Biochemist: Which surface of the target does this antibody Fv cover? The target is a DUF5678 domain-containing protein from Lightbulbvirus.

Target: MKVYLSRYSNKDTYIKGFPDKKEVVVSMGEAVKLAREKIAETRGTTTFVGFKIHDLDENLKHSLPSY

Starting Fv: VH: QVQLVQSGAEVKKPGASVKVSCKAFGYTFTDYLIHWVRQAPGQGLEWVGWINTGSGDTNYAQKFQGRVTMTRDTSISTAYMELSRLRSDDTAVYYCARSRQVASYFDIWGQGTMVTVSS VL: DIQMTQSPSSVSASVGDRVTIACRASESLWRSANWYQQRPGKAPQLLIYASDVLQSGVPSRFSGSGSGTDFTLTINSLQPEDFATYYCQQDYEYPLTFGGGTKLEIK

In silico complex, binder last:
């Protein structure tokens, strides 16, 4: 099942829901994996990266990082 | 029945402003974004920006930043686009269209409003 | 900004033909591409979203495919009402951008 993966490079836009990029990803599992990989790449830096994953009915399924 | 109904055609001189309205019927107005898209005669489609009708937040294409203002009145389910300092290359049909909150595909469009800018 | 390049700019075809229209993005969109039909004097109408998802009420002779930078719209068994202009659109990043359009004319 395809999902929407929204990417945020700024905490304020993450809270407000203004993503930098919006991807349609072929599965929830691939979306979560991509998000976790990208977040892990920022460990030990000051760079913010966040993700929200919605199903095609636009129900929020994941917020990464969780708040 | 879900529809968007726009205000009538406008003829303006260069330097003037125009305000186009877009009234929503048949759905919860604040659940969807309203986008504005224009089409010059014989030309393709150009995105102007959107308004989140619930929050009032806006996002404008950089080309229009400083000249466009998008507003809404939730009590009458109506969105507005105002374009100032008009010039002849602003002559176009202006459409409103709705999208869901995440995806930005436009499932319902208004009928369009012709704005003609001539001296 | 993401440039969307459509080809061909126009095509002549007969009722019953199969037509394909291509759209190329200047950077990868993954599957964040949509297709619209515009009949003369009318607003655009959504055909396909998320690269290949058919909008409710759209005839099954329309289909979409592609990911990354290359996307296609296919019309199988062309009908008289299909003579219109077709636009692709990306919703991957702002500003939202459209292809230049493909005019489908009767032969």
């Amino acid at each position: 099942m395809k999902v929407y993966l929204s990417r945020y490079s700024n905490k304020d836009t993450y809270i407000k829901g203004f993503p930098d990029k919006k991807e349609v990803v072929v599965s929830m599992g691939e979306a979560v994996k991509l998000a976790r990989e990208k977040i892990a790449e920022t460990r030990g830096t000051t760079t913010f990266v966040g993700f929200k994953i919605h199903d095609l009915d636009e129900n929020l399924k994941h917020s990464l990082p969780s708040y | 029945q879900v529809q968007l109904v726009q205000s009538g055609a406008e003829v303006k001189k260069p330097g003037a402003s125009v305000k186009v309205s877009c009234k929503a019927f048949g759905y919860t107005f604040t659940d969807y974004l309203i986008h504005w898209v224009r089409q010059a005669p014989g030309q393709g489609l150009e995105w102007v920006g959107w308004i989140n009708t619930g929050s009032g937040d806006t996002n404008y294409a950089q080309k229009f930043q400083g000249r466009v203002t998008m507003t809404r009145d939730t009590s009458i389910s109506t969105a507005y686009m105002e374009l100032s300092r008009l010039r002849s290359d602003d002559t176009a049909v202006y459409y409103c269209a709705r999208s869901r909150q995440v995806a930005s595909y436009f499932d319902i469009w208004g009928q369009g409003t012709m704005v003609t800018v001539s001296s | 900004d993401i440039q969307m390049t459509q080809s061909p700019s126009s095509v002549s075809a007969s009722v019953g033909d199969r037509v394909t229209i291509a759209c190329r993005a200047s950077e990868s969109l993954w599957r964040s591409a949509n297709w619209y039909q515009q009949r003369p004097g009318k607003a655009p109408q959504l055909l396909i979203y998320a690269s290949d998802v058919l909008q409710s009420g759209v005839p099954s002779r329309f289909s979409g495919s592609g990911s990354g930078t290359d996307f296609t719209l296919t019309i199988n068994s062309l009908q008289p009402e299909d003579f219109a202009t077709y636009y692709c659109q990306q919703d991957y990043e702002y500003p939202l951008t459209f292809g230049g359009g493909t005019k489908l004319e009767i032969k």

Structural biologist: It covers a strand rich in charged residues, D20 to V25, the preceding loop around F18, and a patch including K2, Y4, H54 and E58. Antibody residues carry HC or LC for heavy or light chain, unprefixed residues are the target's, and numbering is sequential along each chain. All structures and outcomes here come from comparing computed models, not from measurement.

Biochemist: For the first round, say whether HC A103H raises binding.

Structural biologist: It doesn't; predicted binding falls. The alanine, in CDR-H3, rests against Y4 while its backbone hydrogen-bonds to E58. With histidine the complex cannot be placed reliably, so crowding by the larger ring is only an inference.

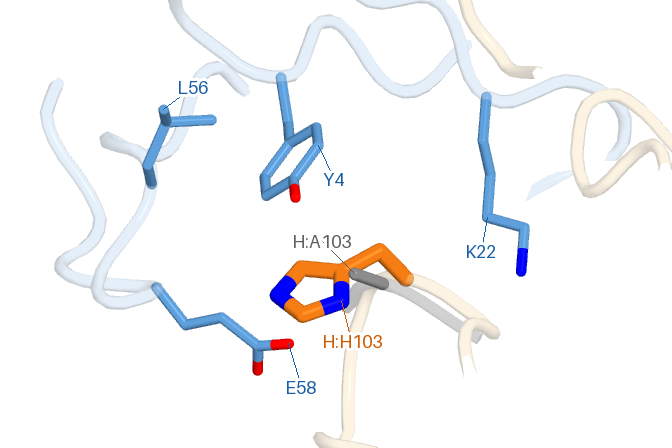
HC A103H, with the old side chain gray, the new one orange, and target Y4, K22, L56 and E58 blue. These views use one predicted model apiece and draw its polar contacts as dashes; the discussion ignores those that don't recur across predictions.

Biochemist: Does LC Y92E tend to improve or spoil binding?

Structural biologist: It is predicted to spoil it badly. This CDR-L3 tyrosine lies along K21, K22 and E23 and pairs its backbone with that of K22. Glutamate yields no trustworthy structure, but losing the ring and putting an acid near E23 could both hurt.

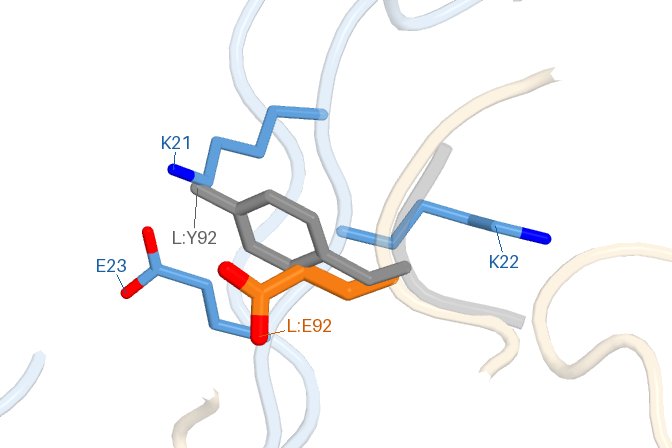
LC Y92E with target K21, K22 and E23.

Biochemist: If LC Y92D went in instead, would the complex be more or less stable?

Structural biologist: Less stable, by prediction, and again the binding geometry is uncertain. Aspartate presumably cannot replace the ring's broad contact with K21 to E23 either.

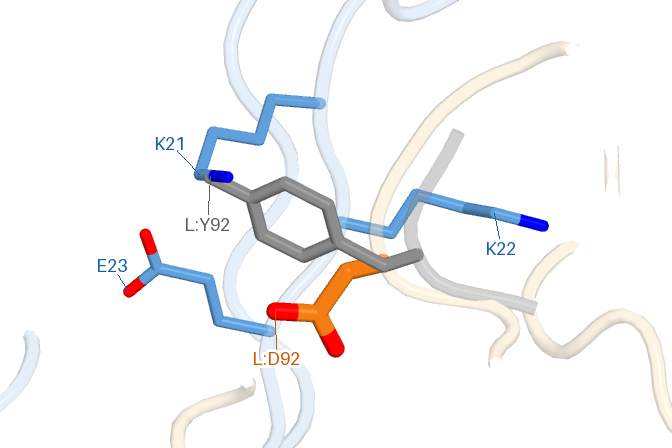
LC Y92D with target K21, K22 and E23.

Biochemist: Could LC W30V weaken the interaction?

Structural biologist: Unlikely; it is expected to strengthen it, and this becomes the running best. The CDR-L1 tryptophan touches E23 and L34, while valine keeps only E23. The contacts don't explain the gain, though a compact side chain may settle more easily beside the strand.

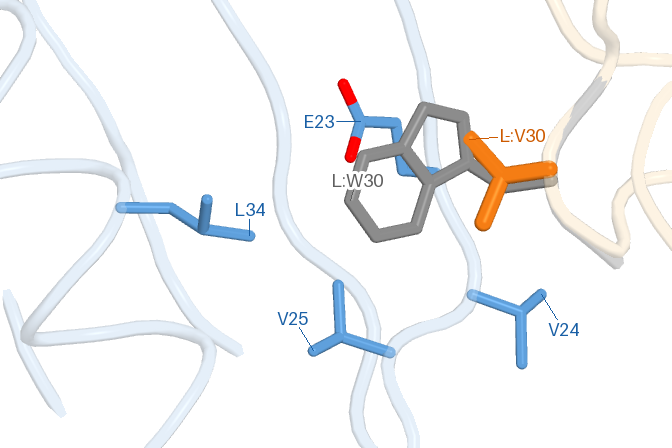
LC W30V with target E23, V24, V25 and L34.

Biochemist: On that background, say whether LC S51D raises binding.

Structural biologist: It doesn't; computed binding drops sharply. The CDR-L2 serine only grazes K2, and aspartate leaves no dependable model of the complex. The cause is unclear, but a nearby lysine evidently doesn't guarantee that an acid will fit.

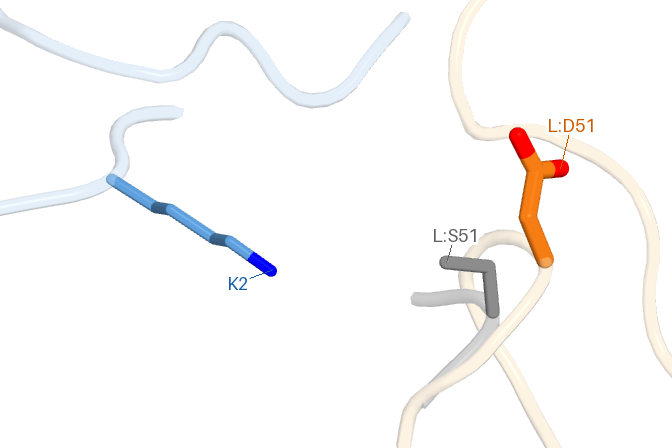
LC S51D with target K2.

Biochemist: Would LC K at position 92, the mutation LC Y92K, improve or spoil binding?

Structural biologist: The prediction is that it spoils it. Lysine keeps the backbone bond to K22 and forms a salt bridge with E23, and LC S32 gains a hydrogen bond to the V24 backbone. But the new positive charge sits close to K21. With both charges on this strand, a neutral ring seems to suit it better than either an acid or a base.

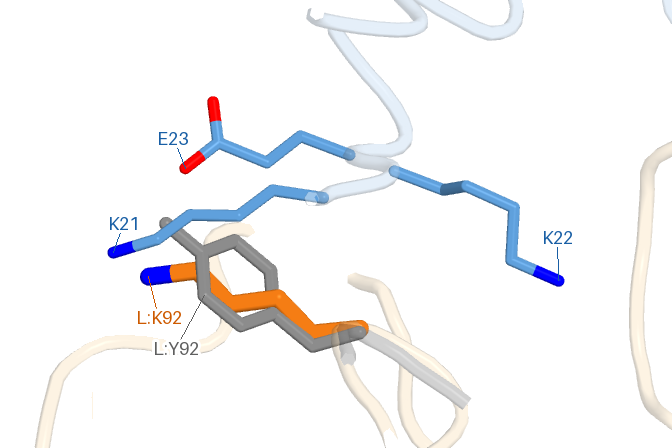
LC Y92K with target K21, K22 and E23.

Biochemist: With LC D52N, would the complex be more or less stable?

Structural biologist: Less stable in the model. The aspartate's salt bridge with K2 becomes a hydrogen bond from a neutral amide. The side chains are similar in size, which suggests that the charge matters.

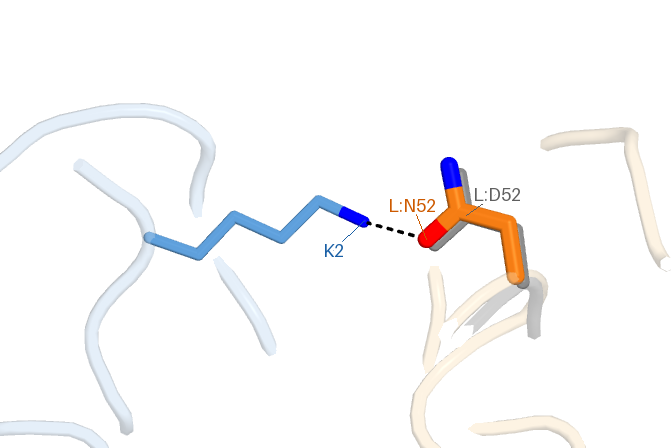
LC D52N with target K2.

Biochemist: Could HC N52Y weaken the interaction?

Structural biologist: Unlikely; predicted binding strengthens, so it joins LC W30V in the running best. The CDR-H2 asparagine has no lasting contact, whereas tyrosine meets F18, probably extending the cover that HC W50 gives this hydrophobic ring. HC D57 also gains a salt bridge with K16, and HC Q101 gains hydrogen bonds to the K16 and G17 backbone.

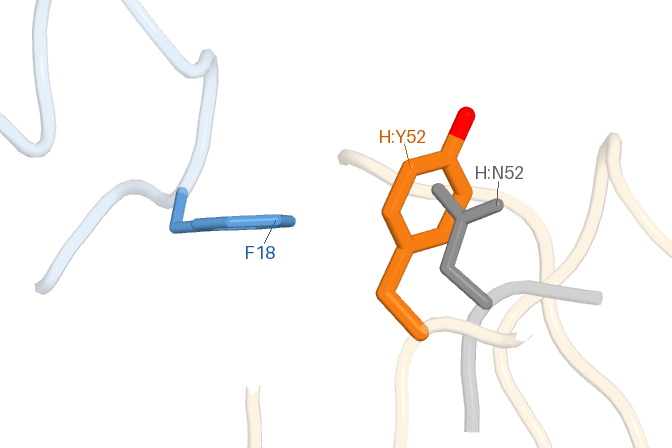
HC N52Y with target F18.

Biochemist: In this round, say whether HC Q101L raises binding.

Structural biologist: It doesn't; modelled binding is lower. Glutamine makes those hydrogen bonds and leans on G17 and F18. Leucine retains only the bond from its own backbone to E58, and LC Y94 loses its packing against K22. The target's backbone here probably needs a polar partner.

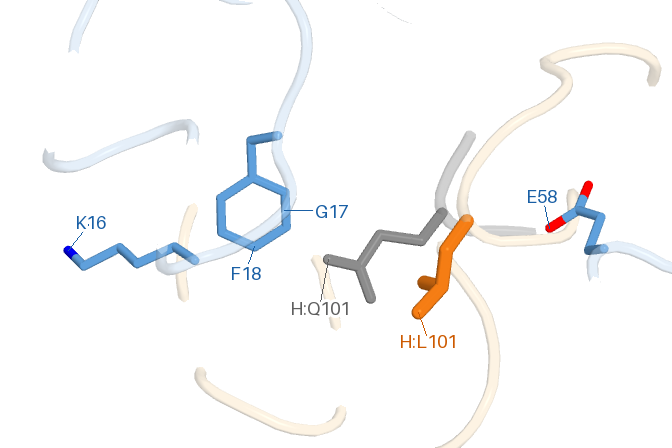
HC Q101L with target K16, G17, F18 and E58.

Biochemist: Does HC Y52W tend to improve or spoil binding?

Structural biologist: It seems to do neither in the predictions. Tryptophan sits against F18 as tyrosine does, so either ring apparently serves. The running best keeps tyrosine.

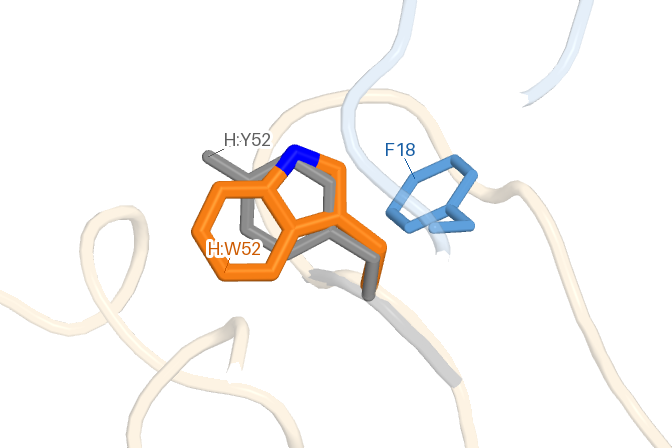
HC Y52W with target F18.

Biochemist: If LC V30Y went in, would the complex be more or less stable?

Structural biologist: Less stable, as computed. Tyrosine touches E23 just as valine does, adding no partner, while LC Y94 stops packing against K22. Valine now outranks both tryptophan and tyrosine, which suggests that bulk is unwelcome here.

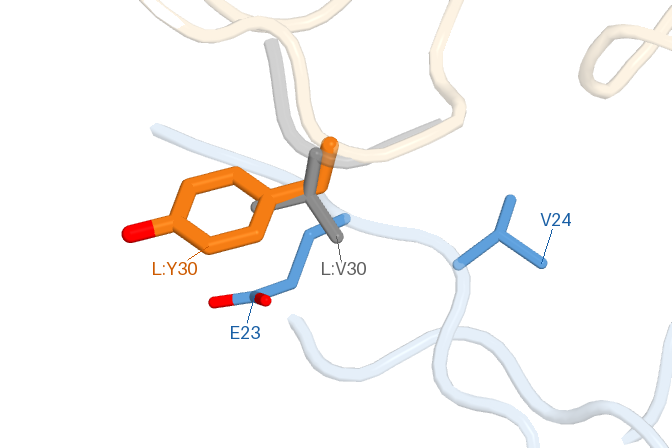
LC V30Y with target E23 and V24.

Biochemist: Could HC S104W weaken the interaction?

Structural biologist: Unlikely; it is predicted to strengthen it greatly, and it enters the running best. Serine hydrogen-bonds to K22, whereas tryptophan spreads across P19, K21 and K22. Proline rings and the carbon stems of lysines offer nonpolar surface, whose burial may explain the gain.

K22 also picks up hydrogen bonds from LC S32 and the LC D91 backbone, and LC V30 pairs backbones with V24. In exchange, LC Y94 lets go of K22 and HC Q101 no longer packs against G17.

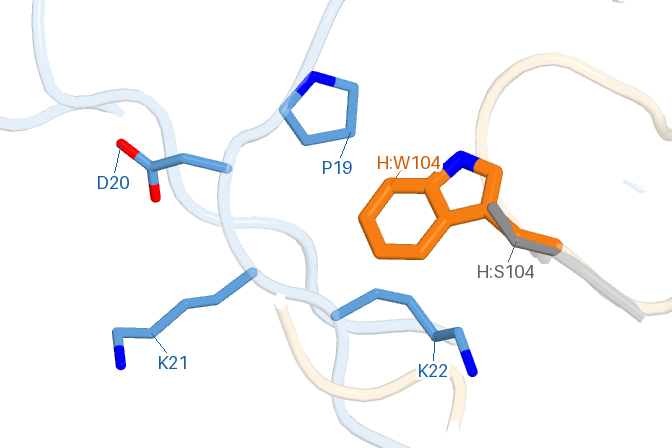
HC S104W with target P19, D20, K21 and K22.

Biochemist: Say whether LC R31M raises binding.

Structural biologist: It doesn't; it lowers predicted binding. Arginine lies against V24 and hydrogen-bonds to its backbone. Methionine touches K2 and V24, and the LC A50 backbone gains a bond to K2, but both arginine's hydrogen bond and the backbone pairing of LC V30 with V24 disappear. Those bonds to the strand seem worth more than the replacements.

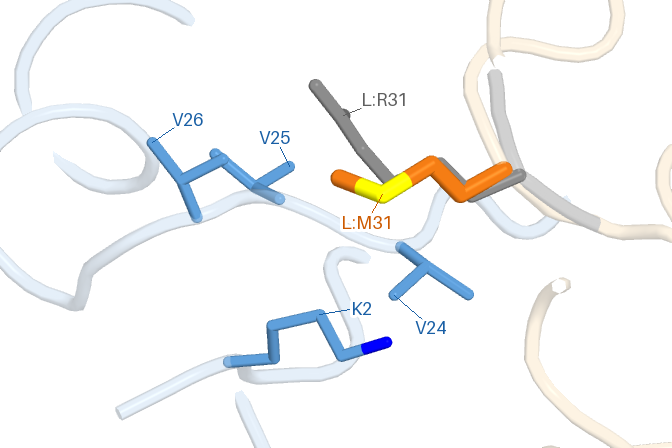
LC R31M with target K2, V24, V25 and V26.

Biochemist: Is the mutation HC V102I likely to improve or spoil binding?

Structural biologist: Apparently neither; computed binding is about level, so valine stays. Both residues contact Y4, H54 and E58 and bond to E58 through their backbone. Isoleucine also reaches P19, and the HC Q101 backbone gains a bond to E58. There seems to be room for the extra carbon, but no clear reward.

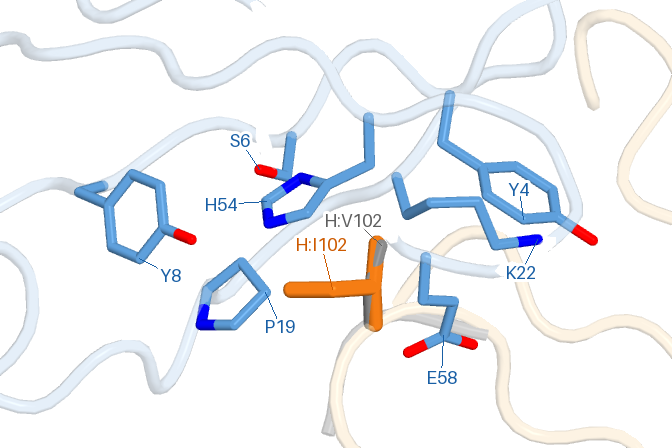
HC V102I with target residues including Y4, P19, H54 and E58.

Biochemist: With LC D91E, would the complex be more or less stable?

Structural biologist: Far less stable, by prediction. Aspartate holds K22 through a salt bridge and a backbone hydrogen bond. Glutamate keeps the bridge and packs against K22 but loses that bond. HC W104 also loses K21, HC V102 loses Y4, and HC R100 loses its bond to the target's D57 backbone. New contacts from HC V102 to P19, HC A103 to E58 and LC A50 to K2 don't compensate. The longer acid may shift a closely fitted interface.

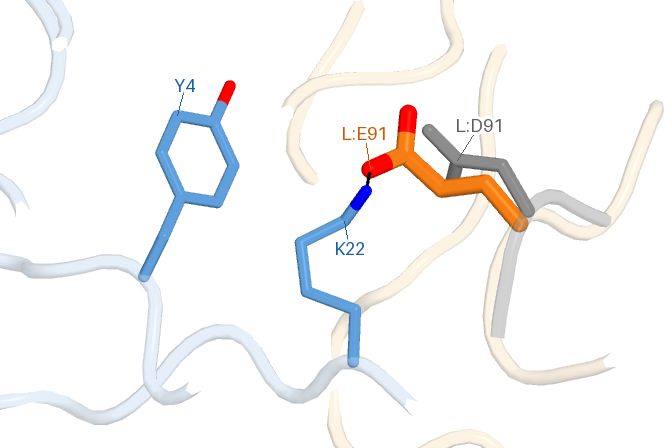
LC D91E with target Y4 and K22.

Biochemist: Which variant ranks highest overall?

Structural biologist: The one with HC N52Y/S104W and LC W30V, predicted to bind far better than the start, with a confidently modelled interface.

Its sequence: VH: QVQLVQSGAEVKKPGASVKVSCKAFGYTFTDYLIHWVRQAPGQGLEWVGWIYTGSGDTNYAQKFQGRVTMTRDTSISTAYMELSRLRSDDTAVYYCARSRQVAWYFDIWGQGTMVTVSS VL: DIQMTQSPSSVSASVGDRVTIACRASESLVRSANWYQQRPGKAPQLLIYASDVLQSGVPSRFSGSGSGTDFTLTINSLQPEDFATYYCQQDYEYPLTFGGGTKLEIK

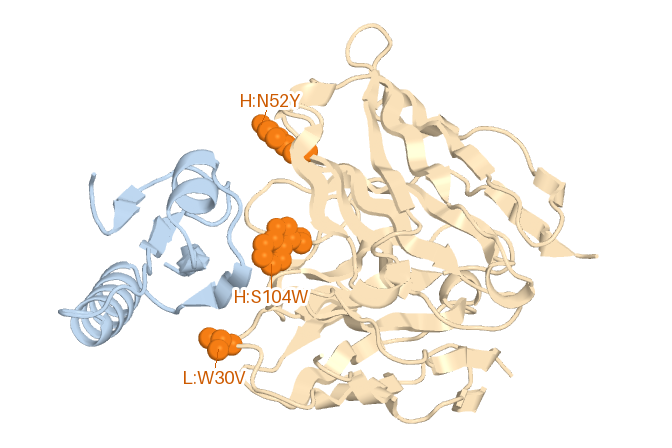
The whole final complex, with the target pale blue, the binder pale orange, and the side chains of HC N52Y/S104W and LC W30V as orange spheres.

Biochemist: So what does this target want from a binder?

Structural biologist: The predictions favor aromatic cover from F18 to E23: tyrosine or tryptophan at HC 52, tryptophan at HC 104 and tyrosine at LC 92. They favor aspartates at LC 52 and LC 91, facing K2 and K22, and side chains that hydrogen-bond to the target's backbone, as HC Q101 and LC R31 do. Elsewhere compact residues fare well: valine at LC 30, alanine at HC 103, and valine or isoleucine at HC 102.

They argue against a charge of either sign at LC 92, bulky rings at LC 30, histidine at HC 103, aspartate at LC 51, and nonpolar replacements at HC 101 or LC 31. Even conservative changes cost predicted binding when they neutralize LC D52 or lengthen LC D91.